The target is a LysR family transcriptional regulator from Pseudomonadota, or possibly one domain of it.

Target sequence: MERLEDLAFFAEVVERGGFAAAARALGLGRSKLSRRIAELEQRLGVRLLQRNTRRVSLTPAGERVYEHARVLAHAAREALNVASELNGQPRGSLRIACSSTFAAHALVPILAPFCKKHPCLRVAIIASDQLTDLILERIDLAFRVSSAGLDDSSLVMRPVSSLPIVLAAHPDLIARTGPLSAPDQLEALAFITLGTHTVPKTLTFSTPDGQHASINCTPSFVCNNMSVLQSAVASGLGAAMLPRYLCEDAIAAGTLVDVLASDSGWMPAPSSVHALMPARQGISLTTRTFLEYSTPLLQQLLSGKR

Starting minibinder sequence: PTQAEKERAYRLSLYFILKSFDKAEEKGDKKGMEKSIEKFKELLEIVKKDPNSKLYEHVKDFLQLMENIYKKS

Modelled complex:
């Protein structure tokens, strides 16, 4: 049998969105792959794929079979990775998803020494905020900012670093009032943030002695890109929650300010950076090696003291 | 070992046992098929005892499929 192995082939067709792409990945002829799947359907006594569709589409039986077939396909890829691990150092490709600002300011600086140690490795960085793109883009590793843990069993999640946050603005925004002594005073200032819609946002703050505050602010400006938000803050459009590592030089130079008074005790609640990996694909030697390499360096860069 | 490392070991065991079963079936080796089923039952018990594993239902259903194929051989 090639019959149980044909389940893995079926999973590849589904995951790659078609027979042509799957055939290339498996090193099989497209017509041979199609025949193997049709024979699988006959042995199982059910149709797995819809006929007469332009895209790969599962029948209800196909959905149930796919849930098991993907486990087998994942295991087969892991078996090939074991052979690669026994034969050498990290090699092949490593596809990393993260935001453009994280890539430019955190990831790329630490990546250069890693690539020198592993000259057979090819790296791609994909700017993406969408978790659903991990499978389609064949992402091995994603770095995401999250204030809460993810509860998606299809992903492996590992904490990487805390991410200190500063409520930052152009100095002119607080020139009249001075720095704020409490979070609720933010209501008097223009608030701007990441997002797609100007709907109320809950902002959270804490003190070193464990007090907590939550305020609701409606942003006057939103954008879906951190670099655009940084430019908007620098132009005086409003105050924003920014990662400290992105704005600490501007604050030191006086071109931005922390709107919360340093003696107030209030700070925005910190965020965190997590590494996400598709659980169904396994974690390759290359991915594990890079994650072990990068984690302490990112911790120092993102949350470390100067 | 981490939970992710245990899951990887379970998936590798699943794959190699199923591959051995397929090879035995292709050759008509009923003893080989029986040995593979026995090993897969052992894997099922290991996974059953791991409450953090997501593989129990998958291993159980693959075992049923192996037993059905064996009965027809």
């Amino acid at each position: 049998m090639e019959r149980l192995e044909d389940l893995a082939f079926f999973a590849e067709v589904v995951e790659r969105g078609g027979f042509a792409a799957a055939a290339r990945a498996l090193g099989l002829g497209r017509s041979k792959l199609s025949r193997r799947i049709a024979e699988l359907e006959q042995r199982l006594g059910v149709r797995l794929l819809q006929r007469n569709t332009r895209r790969v589409s599962l029948t209800p039986a196909g959905e149930r079979v796919y849930e098991h077939a993907r486990v087998l396909a994942h295991a087969a890829r892991e078996a090939l990775n074991v052979a690669s691990e026994l034969n050498g150092q990290p090699r092949g490709s490593l596809r990393i998803a993260c935001s453009s600002t994280f890539a430019a300011h955190a990831l790329v600086p630490i990546l250069a020494p890693f690539c020198k140690k592993h000259p057979c490795l090819r790296v791609a960085i994909i700017a993406s905020d969408q978790l659903t793109d991990l499978i389609l883009e064949r992402i091995d590793l994603a770095f995401r900012v999250s204030s809460a843990g993810l509860d998606d069993s299809s992903l492996v999640m590992r904490p990487v670093s805390s991410l200190p946050i500063v409520l930052a603005a152009h100095p002119d925004l607080i020139a009249r009032t001075g720095p704020l002594s409490a979070p609720d005073q933010l209501e008097a200032l223009a608030f701007i943030t990441l997002g797609t819609h100007t709907v109320p946002k809950t902002l959270t703050f804490s003190t070193p002695d464990g007090q907590h505050a939550s305020i609701n602010c409606t942003p006057s400006f939103v954008c879906n890109n951190m670099s655009v938000l940084q430019s908007a803050v620098a132009s005086g459009l409003g105050a924003a929650m920014l990662p400290r590592y992105l704005c600490e030089d501007a604050i030191a130079a006086g071109t931005l300010v922390d709107v919360l008074a340093s003696d107030s005790g209030w700070m925005p609640a910190p965020s965190s950076v997590h590494a996400l990996m598709p659980a169904r694909q396994g974690i390759s030697l290359t991915t594990r090696t890079f994650l072990e390499y990068s984690t302490p360096l990112l911790q120092q860069l993102l949350s470390g003291k100067r | 070992p981490t939970q992710a490392e245990k899951e990887r070991a379970y998936r590798l065991s699943l794959y190699f046992i199923l591959k051995s079963f397929d090879k035995a079936e292709e050759k008509g080796d009923k003893k080989g098929m029986e040995k593979s089923i026995e090993k897969f039952k052992e894997l099922l018990e290991i996974v059953k005892k791991d409450p953090n594993s997501k593989l129990y239902e998958h291993v159980k259903d693959f075992l049923q499929l192996m037993e059905n194929i064996y009965k027809k051989s």

All structures here are computed, so every effect on binding is a prediction rather than a measurement.

Q: The binder's Asp61, on helix 3, lies against target His68 and hydrogen-bonds to it. What does the mutation Asp61Glu do?

A: It is predicted to improve binding and becomes the baseline. Glu61 still touches His68 without the hydrogen bond, while binder Phe62 gains contact with target Leu7 and Leu72, and binder Asp22 bonds to the backbone of target Leu4. The benefit may come from this closer seating.

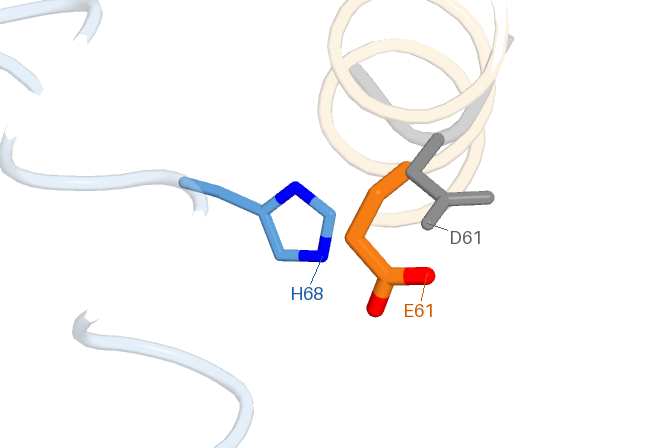
Asp61Glu beside target His68, with the old side chain gray, the new one orange and target residues blue. Only one of the repeated predictions is pictured each time, with dashes for its possible hydrogen bonds; only those that persist from model to model count as bonds in the text.

Q: Binder Phe62 now sits among target Leu7, His68 and Leu72. How does Phe62Thr fare?

A: It is predicted to be strongly deleterious, and the baseline stays. No reliable binding arrangement emerges. A small, polar threonine probably cannot fill the largely hydrophobic space the ring occupies.

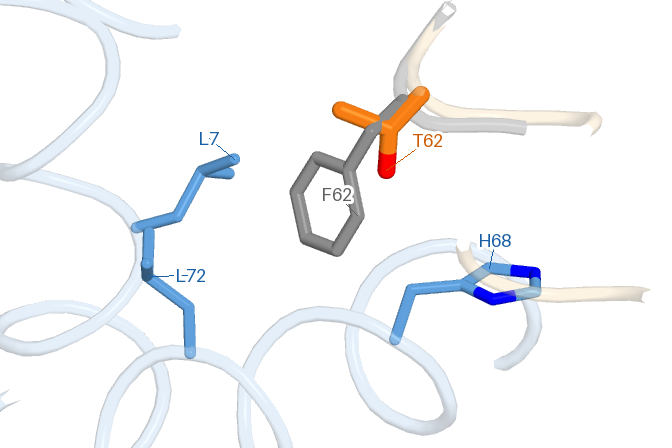
Phe62Thr overlaid on the earlier pose, near target Leu7, His68 and Leu72.

Q: Binder Glu61 rests on target His68. What follows from Glu61Tyr?

A: This is computed to be highly favorable, and Tyr61 joins the baseline. It too rests on His68, while binder Glu25 and Ile69 lose touch with target Arg43. An aromatic ring plausibly offers the histidine a broader surface than a carboxylate does.

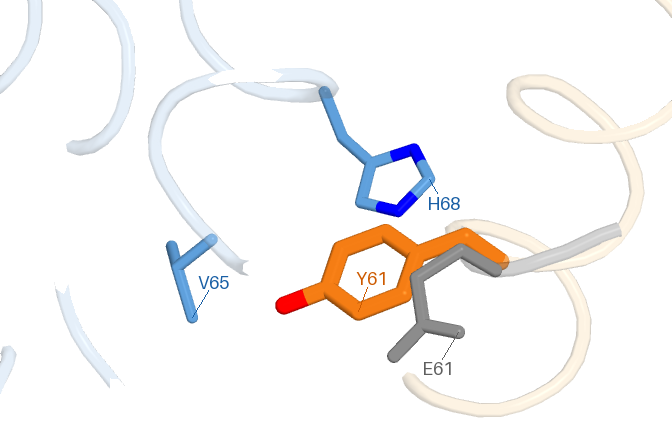
Glu61Tyr with target Val65 and His68.

Q: Binder Phe16 touches target Ala79, Tyr61 touches target His68, and Phe62 meets target Leu7, His68 and Leu72. What if Phe16Met, Tyr61His and Phe62Trp come together?

A: They are predicted to impair binding severely and are dropped. The binder cannot be placed with confidence. Tryptophan may overcrowd position 62, or histidine may replace tyrosine poorly, but this round cannot separate the mutations.

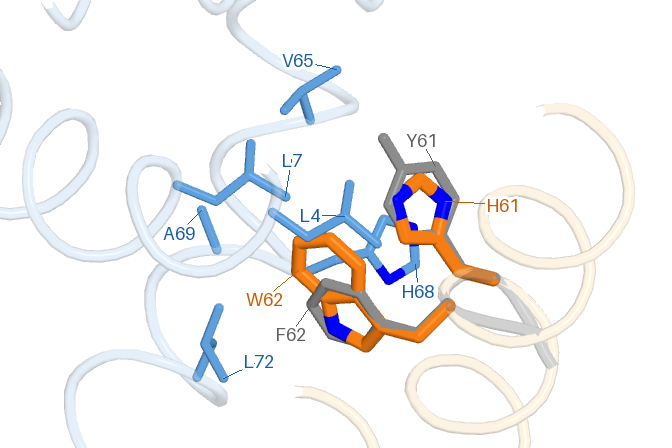
Phe62Trp and Tyr61His overlaid on the earlier pose, near target Leu7, His68 and Leu72.

Q: Binder His58 hydrogen-bonds to target His68 and lies against both it and Val71. What about His58Leu?

A: The mutation is computed to be very unfavorable and is not kept. The complex has no dependable structure, leaving the cause uncertain. Leucine cannot make the hydrogen bond, but its branched shape may simply fit badly here.

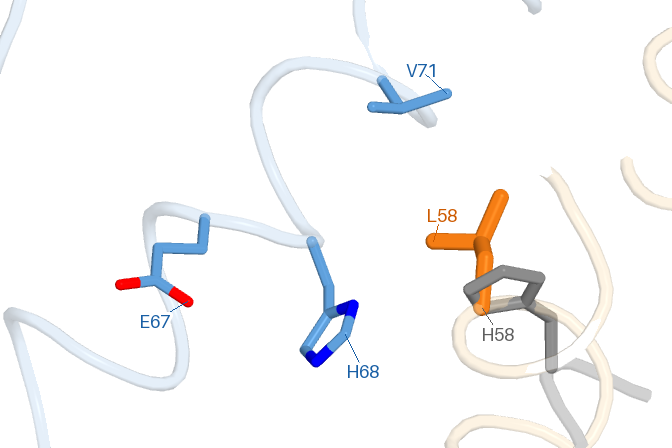
His58Leu with target Glu67, His68 and Val71.

Q: Glu34 and Phe40, on binder helix 2, make no lasting target contact, whereas Tyr61 leans on target His68. What do Glu34Lys, Phe40Met and Tyr61Asp do?

A: The set is predicted to be strongly deleterious, so the baseline holds. Asp61 recovers its hydrogen bond to His68, and binder Lys19 loses a salt bridge to target Glu2. Earlier rounds favor tyrosine over aspartate, making the missing ring a likely cause, though the helix 2 mutations may contribute.

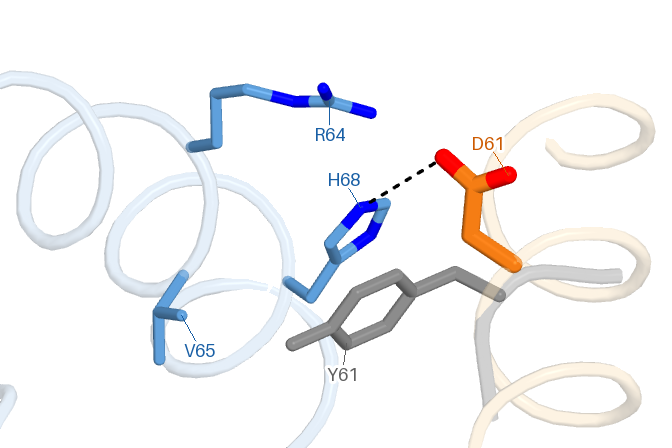
Tyr61Asp with target Arg64, Val65 and His68.

Q: On binder helix 1, Arg8 forms a salt bridge with target Glu85. How does Arg8His compare?

A: It is predicted to be neutral, and Arg8 stays. His8 hydrogen-bonds to target Glu78 and touches target Gln281, while binder Lys19 and Asp22 lose contacts near the target's N-terminus. The gains and losses may roughly cancel.

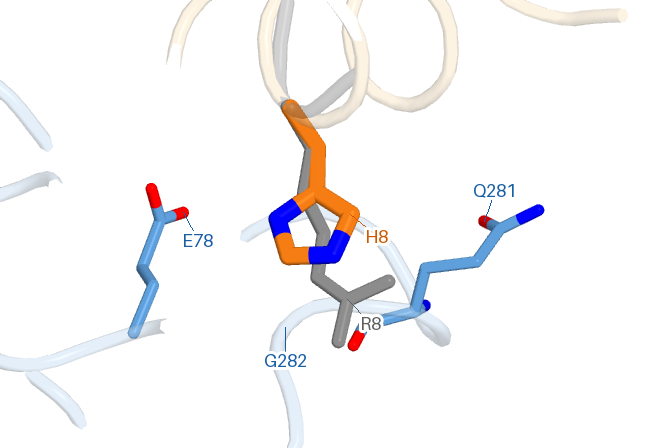
Arg8His with target Glu78, Gln281 and Gly282, the old binder overlaid on the new pose.

Q: Binder Leu12 lies across target Glu78, Ala79 and Val82. What happens with Leu12Ala?

A: Predicted binding is essentially unchanged, as is the baseline. Ala12 has no persistent target contact, while binder Glu25 and Ile69 return to target Arg43. Leucine seems dispensable here, perhaps because contacts elsewhere compensate.

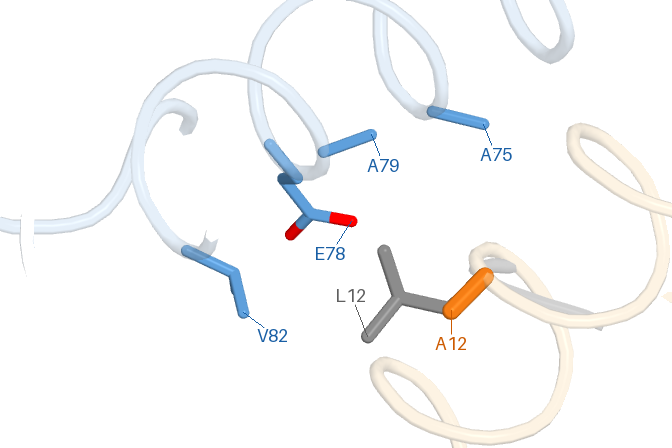
Leu12Ala with target Glu78, Ala79 and Val82.

Q: Binder Arg8 pairs with target Glu85, and Leu12 covers target Glu78, Ala79 and Val82. Binder Tyr15 hydrogen-bonds to target Glu5 and lies over Ala75, Ala76 and Ala79. What comes of Arg8Met, Leu12Gln and Tyr15Phe?

A: Together they are predicted to be neutral and are not adopted. Met8 touches target Glu78 and Gln281, and Gln12 hydrogen-bonds to target Glu78 and the Ala75 backbone. Phe15 loses Glu5 but still covers the alanines, suggesting that the ring matters more than its hydroxyl.

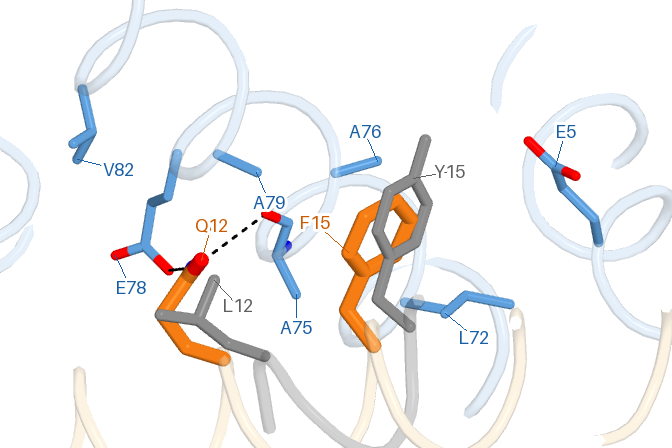
Tyr15Phe and Leu12Gln with target Glu5, Ala75, Ala76, Glu78 and Ala79.

Q: Binder Leu18 touches target Leu4, His58 meets target His68 and Val71, and Tyr61 also meets His68. What should we expect of Leu18Ile, His58Pro and Tyr61Phe?

A: The computed effect is neutral, and the baseline stands. Ile18 keeps Leu4, Pro58 keeps only Val71, and Phe61 spans target Val65 and His68. The hydrogen bond from position 58 is thus dispensable in this combination, so its loss alone may not explain His58Leu.

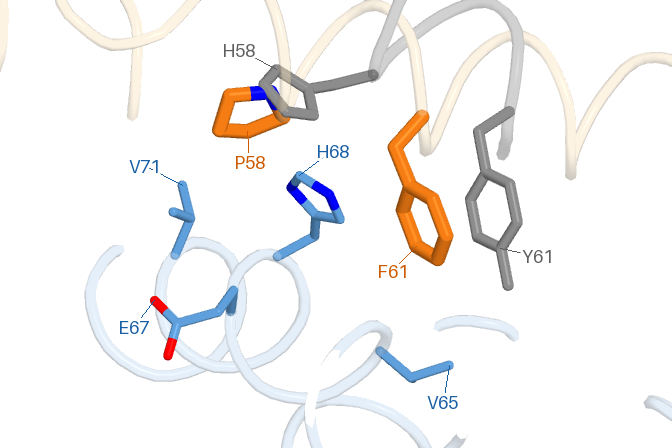
His58Pro and Tyr61Phe with target Val65, His68 and Val71.

Q: Binder Phe21 rests on target Leu4, Glu25 forms a salt bridge with target Arg3, and Tyr61 contacts target His68. How do Phe21Leu, Glu25Lys and Tyr61Asp turn out?

A: They are predicted to impair binding greatly and are discarded. No convincing complex forms in the model. Aspartate at 61 is already suspect, and a lysine facing arginine or a smaller side chain over Leu4 could add to the cost.

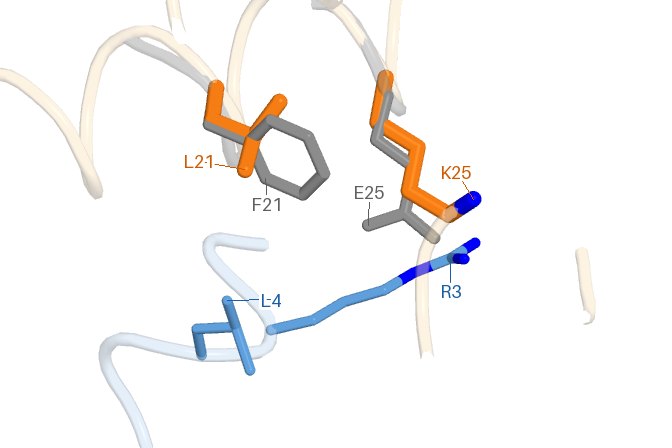
Glu25Lys and Phe21Leu overlaid on the earlier pose, near target Arg3 and Leu4.

Q: Binder Glu26 touches target Met1 and hydrogen-bonds to its backbone. What does Glu26Phe change?

A: It is predicted to be neutral, so Glu26 remains. Phe26 lies against Met1 without the hydrogen bond. This end of the target chain may be flexible enough to accept either side chain.

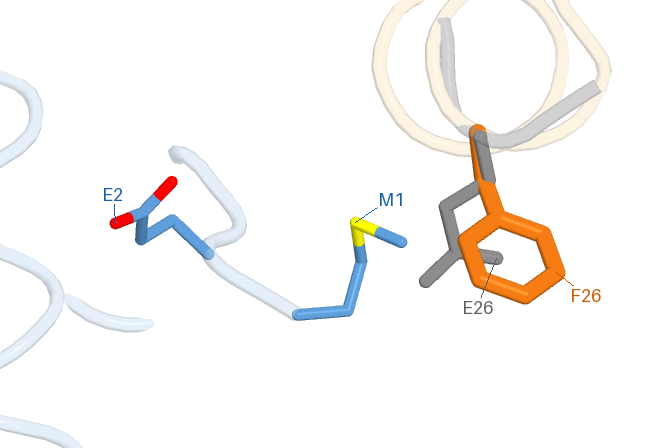
Glu26Phe with target Met1 and Glu2.

Q: Binder Leu12 meets target Glu78, Ala79 and Val82, Tyr61 meets target His68, and Leu65 meets target Leu44. What results from Leu12Ala, Tyr61Asp and Leu65Glu?

A: This combination is computed to be highly unfavorable and is set aside. The binder sits differently, with Ala12 and Asp61 making no consistent contact and Glu65 forming a salt bridge with target Arg138. Since Leu12Ala alone is neutral, placing acids on helix 3's packing face is the likelier problem.

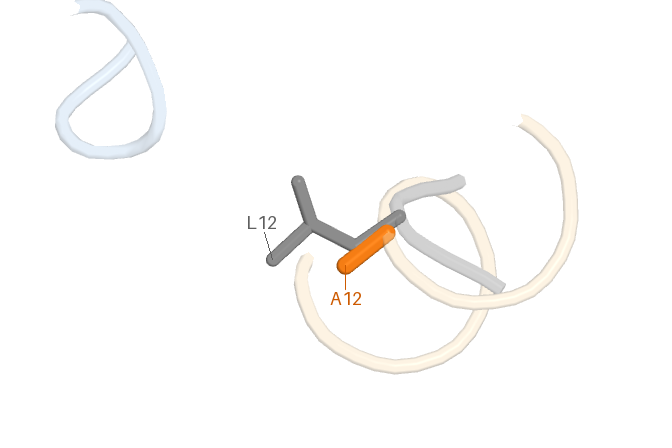
Leu12Ala, the old binder overlaid on the new pose, with no target residue near enough to draw.

Q: Binder Leu12 contacts target Glu78, Ala79 and Val82, Leu18 contacts target Leu4, and Lys19 pairs with target Glu2. What about Leu12Phe, Leu18Phe and Lys19Ile?

A: They are predicted to impair binding and are not kept. Phe12 loses Ala79, Phe18 adds target Leu72, and Ile19 only grazes target Glu5. The larger rings may disturb how helix 1 sits. The Lys19 salt bridge also vanishes in neutral rounds, so its loss is a weak explanation.

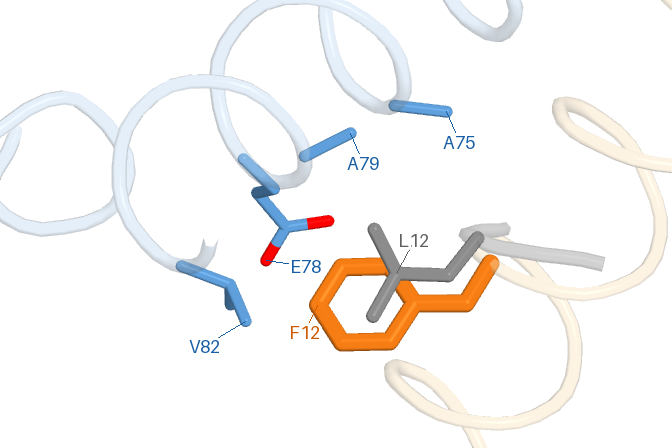
Leu12Phe with target Glu78, Ala79 and Val82.

Q: Binder Arg8 pairs its positive charge with target Glu85. How does Arg8Lys behave?

A: The prediction is neutral, leaving the baseline in place. Lys8 lacks the salt bridge and merely brushes target Glu78. As with histidine, this suggests that the design depends little on reaching Glu85.

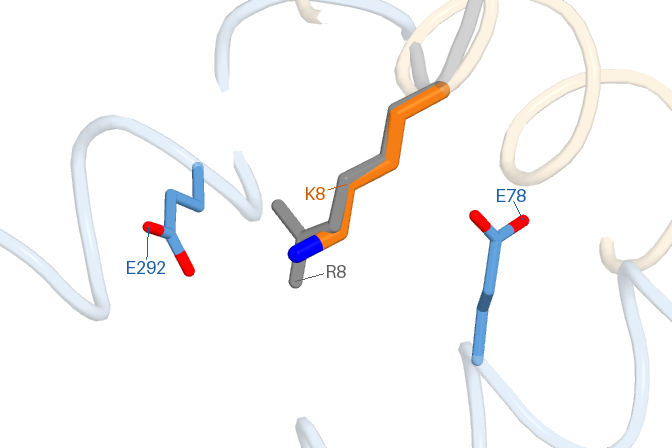
Arg8Lys with target Glu78 and Glu292, the old binder overlaid on the new pose.

Q: Binder Leu14 only just reaches target Leu72. What does Leu14Tyr bring?

A: It is predicted to be strongly deleterious, and Leu14 stays. Tyr14 makes fuller contact with Leu72, while binder Lys19 loses target Glu2 and binder Glu25 no longer lies against target Arg3. These changes do not readily explain so large an effect, though crowding or a buried hydroxyl might.

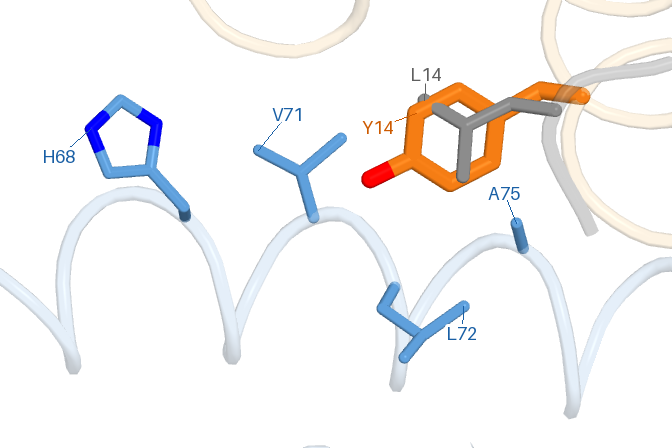
Leu14Tyr with target His68, Val71, Leu72 and Ala75.

Q: Binder Arg8 and Glu25 form salt bridges with target Glu85 and Arg3, respectively, and Tyr61 rests on target His68. What is the effect of Arg8Phe, Glu25Ser and Tyr61Trp?

A: The set is predicted to be beneficial and becomes the baseline. Phe8 lies on target Glu78 and Val82, Ser25 has no lasting contact, and Trp61 spans target Leu7, Val65 and His68. Broader nonpolar packing may outweigh the lost salt bridges, although no single mutation can take the credit.

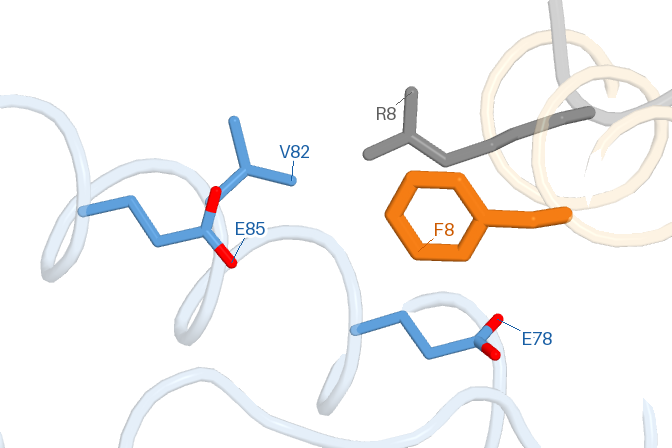
Arg8Phe with target Glu78, Val82 and Glu85.

The best design overall carries Arg8Phe, Glu25Ser and Asp61Trp relative to the start. It is predicted to bind far better, through a confidently modelled interface.

Final sequence: PTQAEKEFAYRLSLYFILKSFDKASEKGDKKGMEKSIEKFKELLEIVKKDPNSKLYEHVKWFLQLMENIYKKS

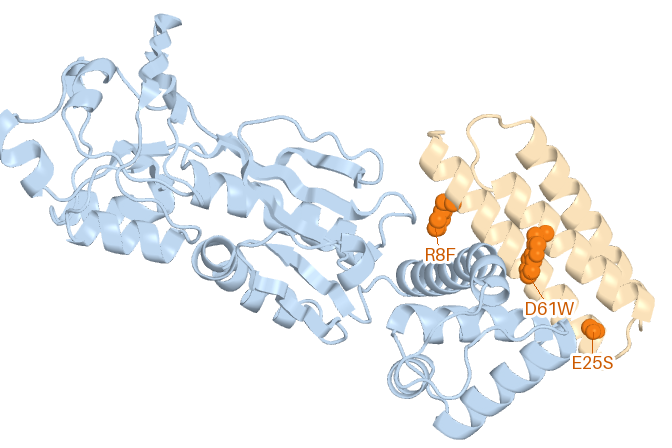
The final complex, with the target pale blue, the binder pale orange and side chains that differ from the start as orange spheres.

The predictions favor aromatic packing from binder helix 3 around target His68 and the nearby Leu7, Val65 and Leu72. That means tyrosine or tryptophan at binder position 61 and phenylalanine at 62. Histidine is a sound choice at 58, though proline is tolerated in one combination. Binder Leu65 and Ile69 complete this face against target Leu4.

On helix 1, the best model lays binder Tyr15 and Phe16 over the target's alanine patch, pairs binder Arg11 with target Glu78, and sets Phe21 on target Leu4 while Asp22 bonds to the nearby target backbone. None of these is tested alone. Binder positions 8, 12 and 26 appear more forgiving.

The predictions argue against aspartate at 61, threonine at 62, leucine at 58 and tyrosine at 14, and against trading helix 3's aromatic and hydrophobic packing for acidic side chains, even when they supply a hydrogen bond or salt bridge.